Designing a minibinder against an acetoin dehydrogenase E2 subunit

The starting design, a 70-residue minibinder, lays two helices and a loop across a largely hydrophobic surface of the Actinomyces acetoin dehydrogenase E2 subunit (dihydrolipoyllysine-residue acetyltransferase). All structures and binding outcomes here are computed, not measured.

Target sequence: MPDRRYPDGHTVHTRDGSGPGIVLLNGCALAAVGWDEVIAALPGRRIIAVDRPGRRGTSCTALPTLAGETRFLADLLRQTGRGPVIVVAHSMAAFQAEALARTRPGLVAGVVLVDPAVTAGSRVRGRIGAELAWRAADLLLGHELVRRPVARIWRRGLKAQTVRPELIDTSRWRQTWASRQSLAAGTAEWMAFPAQAAELERLREAQKAPAPVGAVIVEAPPPVPLVEAAVLHASFAATRLRRLPGCRHLTMVDAPDQVAEEIRLAAEASAAQAPGAVRAD

Starting design: MPFYGFSSYYAEMLIEFIEALLKFMKKNKGNPKLKIAALIVILAFMGNLSDDEQKKVIKRFEKLLKESKK

Here is the predicted structure of the unmutated complex.
């Protein structure tokens, strides 16, 4: 798949195809490699897979914000000018999918949430303090006595989140946990998590109406707790739940065909409702 | 058993990261710049933890302090 590097460190991988574009957003400290088998299960579809800064030889130079990540996606999609997309988001990236659908509804035809994060369960840190902590973490990751244990812990954590742990040691996956740049980026995203969740909560409070699109929630065990599930289902105009009991948190790795099936169904549903070029008159 | 959502999944890993940084600080007593950087990161990770998880980190920190007196 051809790719394009952006000045801020994003790398966008594209494959041309038919139907609405399918935007693939990886969760915290992960990379677009997690979508490899989902992409292979969507032949002929238009794919837009995003690697955030710190992947593909780029560096993360700032804490990611929800507004900033949403703006990047909105600018990217407007530049293509090819109509609204299906946004597919794993875990923490669910915040981006909802924020984009709420703030730029004309860009989003549907949402697929893969084992989504719903709340942070933690305190929000001030922006200056978070940026200082990020600089300190980046300094420390320059030392092998810090980097090696951090990489080992992250590698072990990734393995625990999939029924296919052998993939984590492949050369493609090693890039997510072995490089200083990937570990620094993942740390920045972890430090940004509470602020992004809080930013989304403020957006929900300001816009009492749900995001004006349908969402499919693909859920690995255990199920989302009742209160959090109510928040998630109230956040979109319509929701449908797909449970995948044989999966863990890396659900798109564990069940790529079933995730691809839900993406295809969302794309077909949006095409039937959209005023496409054939029906634009 | 994994919890649903990002914060519950990563809490155990954040505790392990904090523990690794505490051990790094113990090994680097002669380098205050690195110790200050490690402390800053530990405090930032504490903010991502629940009150119960923060109590676990505090207990591990107290244990490390006891071991450093030997």
């Amino acid at each position: 798949m051809p790719d394009r590097r952006y000045p801020d460190g994003h790398t966008v991988h594209t494959r041309d195809g038919s139907g609405p574009g399918i935007v693939l957003l990886n969760g915290c400290a992960l990379a677009a490699v997690g979508w490899d088998e989902v992409i292979a299960a969507l032949p002929g579809r238009r794919i837009i897979a995003v690697d955030r800064p710190g992947r593909r030889g780029t560096s993360c130079t700032a804490l990611p914000t929800l507004a900033g990540e949403t703006r990047f996606l909105a600018d990217l999609l407007r530049q293509t000018g090819r109509g609204p997309v299906i946004v597919v988001a794993h875990s923490m990236a669910a915040f981006q999918a909802e924020a984009l659908a709420r703030t730029r509804p004309g860009l989003v035809a549907g949402v697929v949430l893969v084992d989504p994060a719903v709340t942070a369960g933690s305190r929000v840190r001030g922006r200056i303090g978070a940026e200082l902590a990020w600089r300190a973490a980046d300094l420390l990751l320059g030392h092998e006595l810090v980097r090696r244990p951090v990489a080992r812990i992250w590698r072990r954590g990734l393995k625990a989140q999939t029924v296919r742990p052998e993939l984590i040691d492949t050369s493609r996956w090693r890039q997510t946990w072995a490089s200083r740049q990937s570990l620094a980026a993942g740390t920045a995203e972890w430090m940004a998590f509470p602020a992004q969740a809080a930013e989304l909560e403020r957006l929900r409070e300001a816009q009492k109406a749900p995001a004006p699109v349908g969402a499919v929630i693909v859920e690995a065990p255990p199920p989302v707790p009742l209160v959090e599930a109510a928040v998630l289902h109230a956040s979109f105009a319509a929701t449908r739940l797909r449970r995948l009991p044989g999966c863990r948190h890396l659900t798109m790795v564990d069940a790529p065909d079933q995730v691809a099936e839900e993406i295809r169904l969302a794309a077909e549903a949006s095409a039937a409702q959209a005023p496409g070029a054939v029906r634009a008159d | 058993m994994p919890f649903y959502g990002f914060s519950s999944y990563y809490a155990e890993m954040l505790i392990e990261f904090i523990e690794a940084l505490l051990k790094f600080m113990k090994k680097n007593k002669g380098n205050p710049k690195l110790k200050i950087a490690a402390l800053i990161v530990i405090l930032a990770f504490m903010g991502n933890l629940s009150d119960d998880e923060q109590k676990k980190v505090i207990k591990r920190f107290e244990k490390l302090l006891k071991e450093s007196k030997k």

Each candidate modifies the working design, the best so far. Substituted residues belong to the binder, and the partners they touch belong to the target.

1. What follows from serine 7 to asparagine, phenylalanine 17 to isoleucine and alanine 37 to glutamine? Ser7 makes little contact, Phe17 meets Val150, Ile153 and Trp190, and Ala37 meets Ala136 and Leu140. Prediction: the modelled interaction is essentially unchanged, so the starting design stays. Ile17 loses Val150 while Gln37 adds Leu139, possibly an even trade.

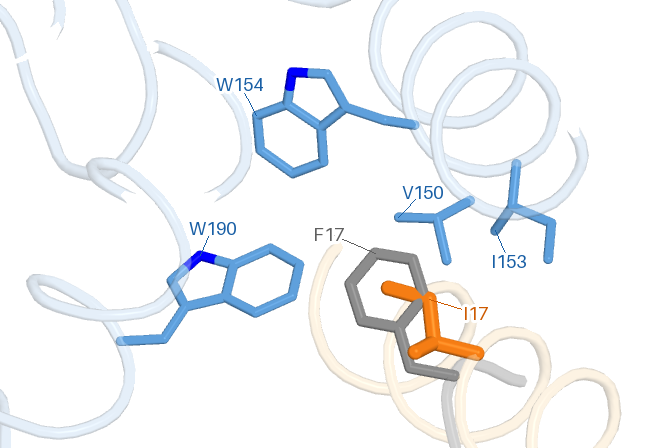
Phenylalanine 17 (gray, old) to isoleucine (orange, new), with target Val150, Ile153, Trp154 and Trp190 in blue. Only one of the repeated predictions is pictured each time, with dashes for its possible hydrogen bonds; some don't hold up in repeat predictions, and the text doesn't count them.

2. What about glycine 5 to isoleucine, methionine 13 to lysine and phenylalanine 45 to tyrosine? Gly5 grazes Pro116 and Ala117, Met13 contacts Trp154, Gly157 and Trp190, and Phe45 meets Met191. Prediction: the calculation strongly disfavors this candidate. No reliable pose emerges, although burying lysine's charge among tryptophans is a plausible cause.

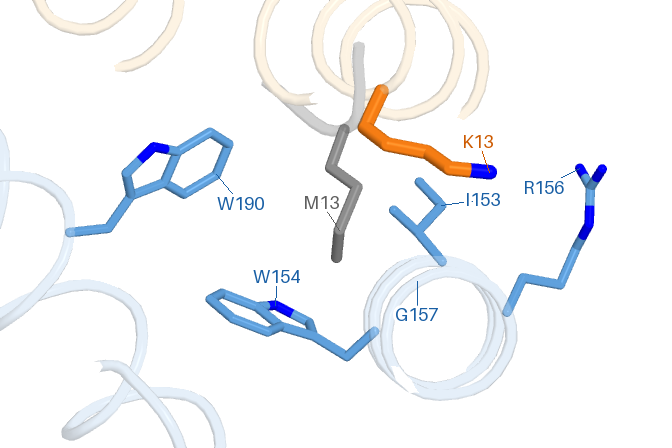
Methionine 13 to lysine, with target Trp154, Gly157 and Trp190.

3. How do leucine 14 to isoleucine, phenylalanine 17 to isoleucine and asparagine 48 to leucine fare? Leu14 brushes Trp190, Phe17 rests against it, and Asn48 hydrogen-bonds to its backbone. Prediction: a much stronger binder is expected, and it becomes the working design. All three new side chains pack against Trp190, and Ile17 adds Trp154. A snugger hydrophobic fit probably helps, though no substitution can be credited alone.

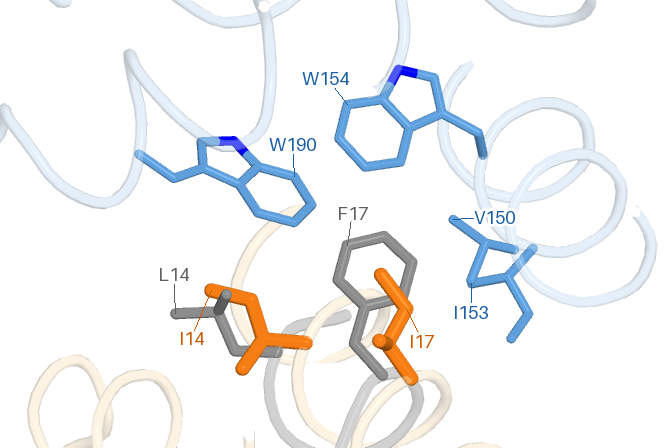
Phenylalanine 17 and leucine 14 to isoleucine, with target Trp154 and Trp190.

4. What happens with methionine 1 to serine, alanine 20 to valine and alanine 37 to glutamine? Met1 has no stable partner, Ala20 skims Pro149 and Ile153, and Ala37 meets Ala136 and Leu140. Prediction: the modelled interaction gets stronger, and all three carry forward. Val20 settles against Pro149, perhaps filling a gap, while Gln37 keeps the same partners and Ser1 hardly engages.

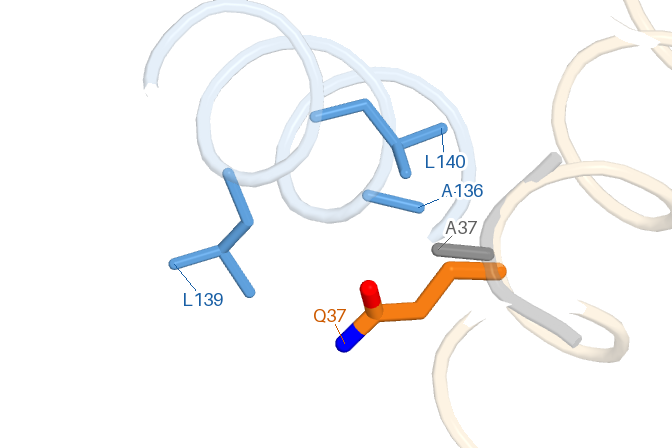
Alanine 37 to glutamine, with target Ala136, Leu139 and Leu140.

5. What of glycine 5 to asparagine, phenylalanine 6 to leucine and glutamate 16 to tyrosine? Gly5 grazes Val118, Phe6 contacts Trp190 and Phe193, and Glu16 forms a salt bridge with Arg156. Prediction: this is expected to be a far weaker binder. Leu6 moves to His249 and Tyr16 retains only Ile153, suggesting that the aromatic packing, the charge pair or both matter.

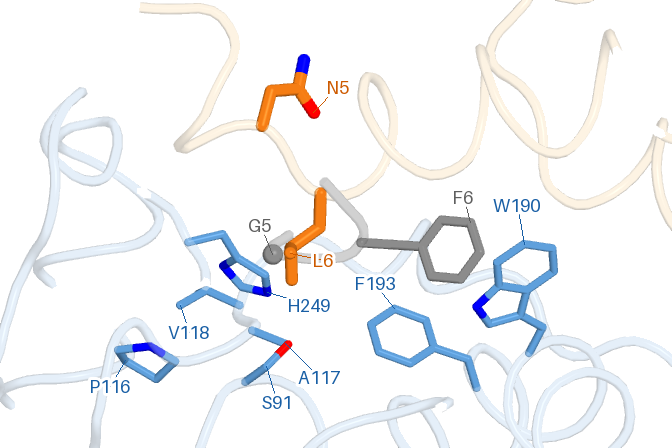
Phenylalanine 6 to leucine and glycine 5 to asparagine, with target Trp190, Phe193 and His249.

6. Where do glycine 5 to serine, methionine 13 to isoleucine and leucine 48 to asparagine lead? Gly5 makes glancing contacts, Met13 spans Ile153, Trp154, Gly157 and Trp190, and Leu48 covers Trp190 and Pro194. Prediction: the modelled interaction gets much weaker. Ile13 loses Trp154 and Gly157, and Asn48 scarcely reaches its partners. Shorter reach at 13 and polarity at 48 may both cost packing.

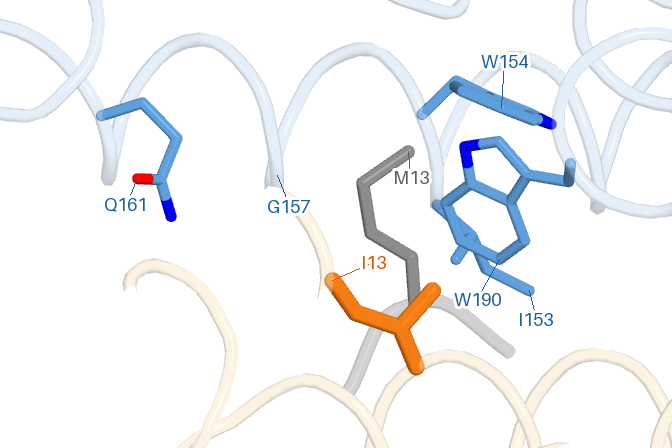
Methionine 13 to isoleucine, with target Ile153, Trp154 and Trp190.

7. What comes of tyrosine 4 to phenylalanine, tyrosine 10 to alanine and isoleucine 40 to leucine? Tyr4 shares a backbone hydrogen bond with Val118, Tyr10 bonds to Cys28's backbone and touches Trp190, and Ile40 meets Leu132 and Ala133. Prediction: the calculation finds little difference, and the working design stands. Phe4 still touches Val118, Ala10 Trp190 and Leu40 Leu132, so the lost hydrogen bonds may be dispensable.

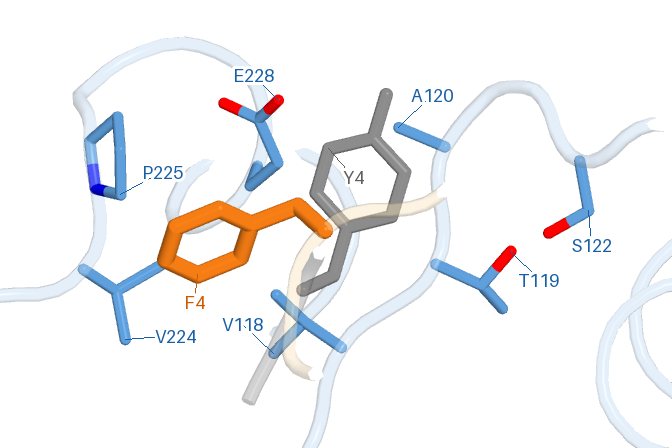
Tyrosine 4 to phenylalanine, with target Val118, Val224 and Pro225.

8. How about tyrosine 10 to arginine, glutamate 16 to valine and leucine 21 to phenylalanine? Tyr10 contacts Cys28 and Trp190, Glu16 pairs with Arg156, and Leu21 brushes Leu140 and Val146. Prediction: the candidate is heavily disfavored by the calculation. Phe21 packs more closely, but the binder shifts and the Cys28 and Arg156 contacts vanish. The lost salt bridge may contribute.

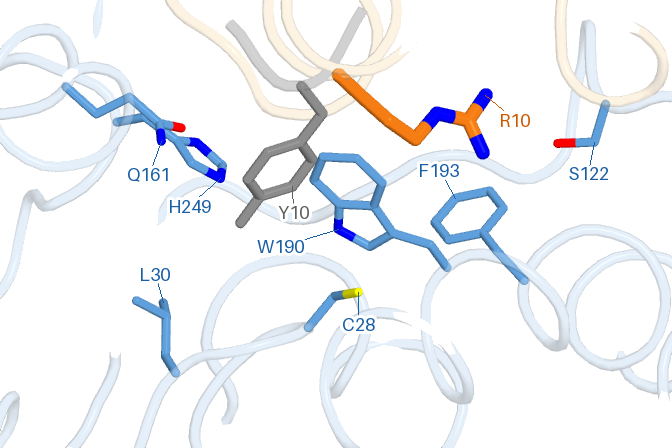
Tyrosine 10 to arginine, with target Cys28 and Trp190.

9. What do serine 1 to glutamate, phenylalanine 24 to tryptophan and alanine 38 to proline do? Ser1 grazes Arg123 and Glu228, Phe24 sits among Leu140, His143, Leu145 and Val146, and Ala38 skims Leu140. Prediction: a weaker binder is expected. Trp24 keeps the same partners and Pro38 presses on Leu140, but binder Leu34 loses target His143. Proline may strain the second helix.

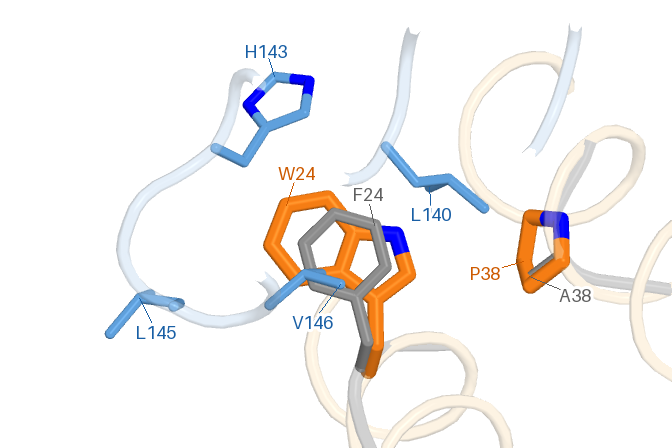
Phenylalanine 24 to tryptophan and alanine 38 to proline, with target Leu140 and His143.

10. What results from serine 1 to tryptophan, glutamate 16 to alanine and leucine 48 to valine? Ser1 is peripheral, Glu16 pairs with Arg156, and Leu48 covers Trp190 and Pro194. Prediction: the modelled interaction weakens sharply. Trp1 finds no lasting partner, Ala16 cannot form the salt bridge, and Val48, apparently too short, only grazes Arg125.

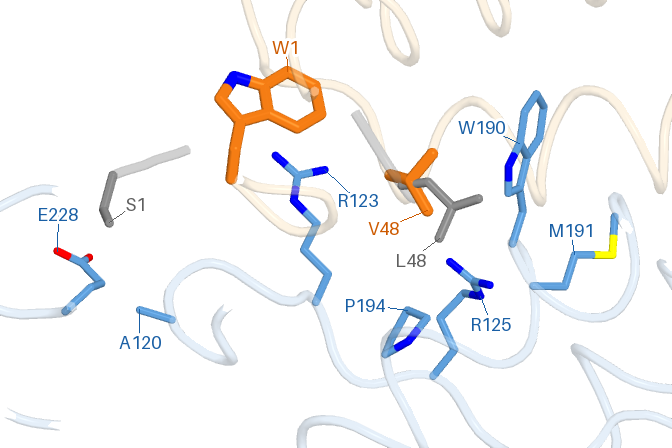
Leucine 48 to valine and serine 1 to tryptophan, with target Arg125, Trp190 and Pro194.

11. How does the target receive phenylalanine 24 to glutamine, alanine 38 to asparagine and valine 41 to glutamate? Phe24 occupies the Leu140 patch, Ala38 borders it, and Val41 contacts Ala136 and Ala137. Prediction: the calculation strongly disfavors them. The binder repositions, with Gln24 bonding to Leu145's backbone and Glu41 lying against Leu140 and Val146. Polar groups probably suit this greasy surface poorly.

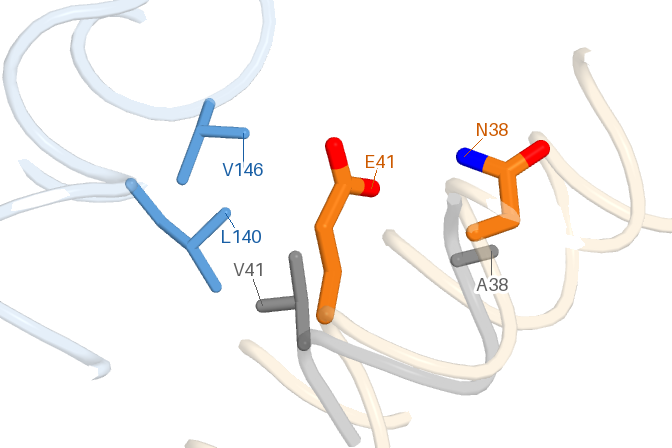
Valine 41 to glutamate and alanine 38 to asparagine, binders overlaid, with target Leu140 and Val146.

12. What about phenylalanine 6 to leucine, tyrosine 9 to phenylalanine and phenylalanine 45 to serine? Phe6 and Phe45 both touch Trp190, while Tyr9 meets Ala160, Gln161 and His249. Prediction: a much weaker binder is expected. Leu6 again moves to His249, Phe9 meets Gly157 and Gln161, and Ser45 merely brushes Met191. Stripping aromatic rings from around Trp190 is a likely cause.

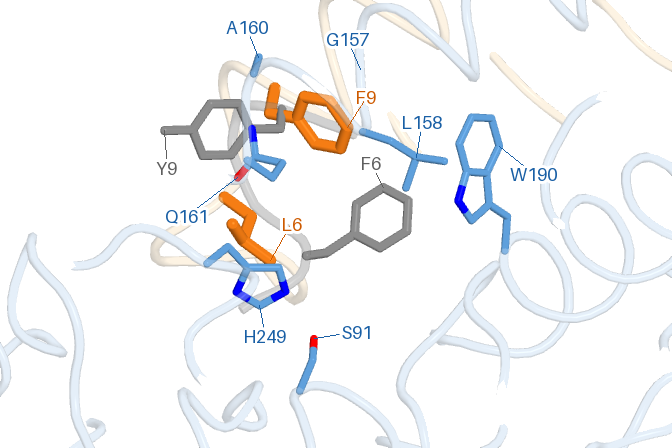
Tyrosine 9 to phenylalanine and phenylalanine 6 to leucine, with target Gln161, Trp190 and His249.

13. What follows from serine 1 to aspartate, valine 41 to phenylalanine and alanine 44 to glutamate? Ser1 is peripheral, Val41 rests on Ala136 and Ala137, and Ala44 skims Ala133 and Met191. Prediction: the modelled interaction gets far weaker. Phe41 and Glu44 both pack against Met191, but binder Leu48 loses target Trp190. The added bulk may wedge the surfaces apart.

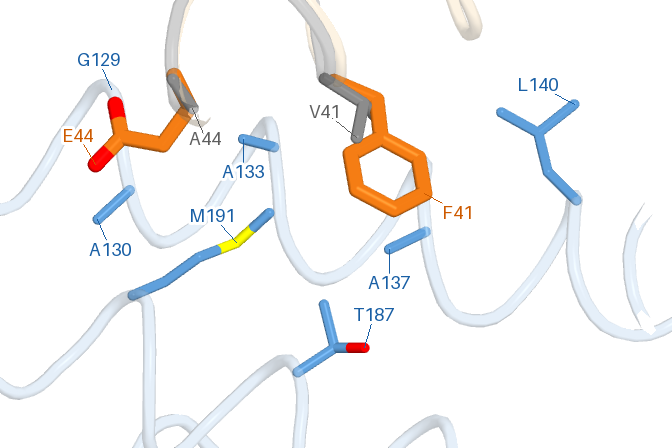
Valine 41 to phenylalanine and alanine 44 to glutamate, with target Ala133, Ala137 and Met191.

14. How do tyrosine 10 to glutamate, leucine 39 to glutamate and leucine 43 to glutamate fare? Tyr10 contacts Cys28 and Trp190, while neither leucine has a regular partner. Prediction: the calculation favors this candidate, which becomes the working design. Glu10 hydrogen-bonds to Trp190, and binder Ser7 gains target His249. Glu39 and Glu43 stay off the interface, so the new contacts, a more polar exterior or both could be responsible.

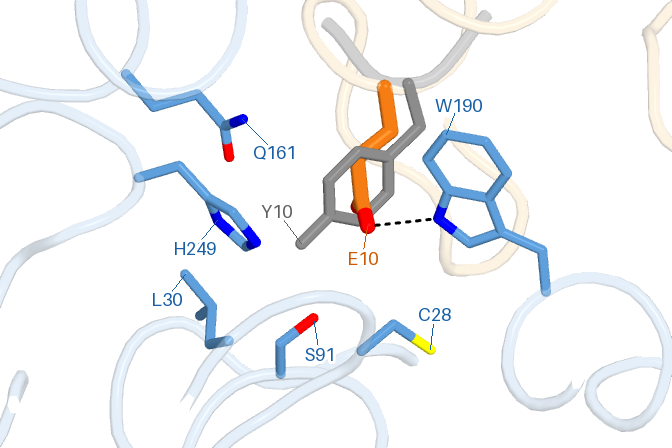
Tyrosine 10 to glutamate, with target Cys28, Trp190 and His249.

The best design combines candidates 3, 4 and 14 and is expected to be a far stronger binder than the start.

Final design: SPFYGFSSYEAEMIIEIIEVLLKFMKKNKGNPKLKIQAEIVIEAFMGLLSDDEQKKVIKRFEKLLKESKK

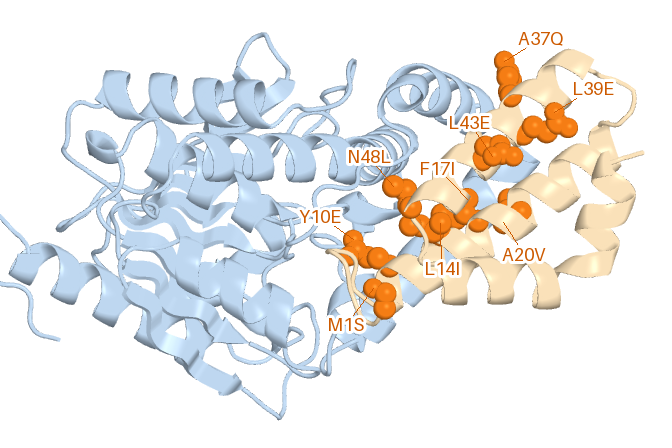
The final complex, with the target pale blue, the binder pale orange and substituted side chains as orange spheres.

The predictions favor surrounding target Trp190 and its neighbors with hydrophobic binder side chains: aromatic Phe6 and Phe45, long, flexible Met13, and aliphatic Ile14, Ile17 and Leu48, with Glu10 supplying a hydrogen bond. They also favor binder Phe24 on the target's Leu140 patch, Tyr9 beside target Gln161, and compact residues at binder positions 20, 41 and 44. Binder Glu16 seems worth keeping, since every candidate replacing it was disfavored, although its salt bridge is not among the final contacts.

The calculations argue against polar residues at binder positions 13, 24, 41, 45 and 48, leucine at 6, bulk facing the target's alanines, and proline within the second helix. Because substitutions always came in groups, each positional preference remains an inference.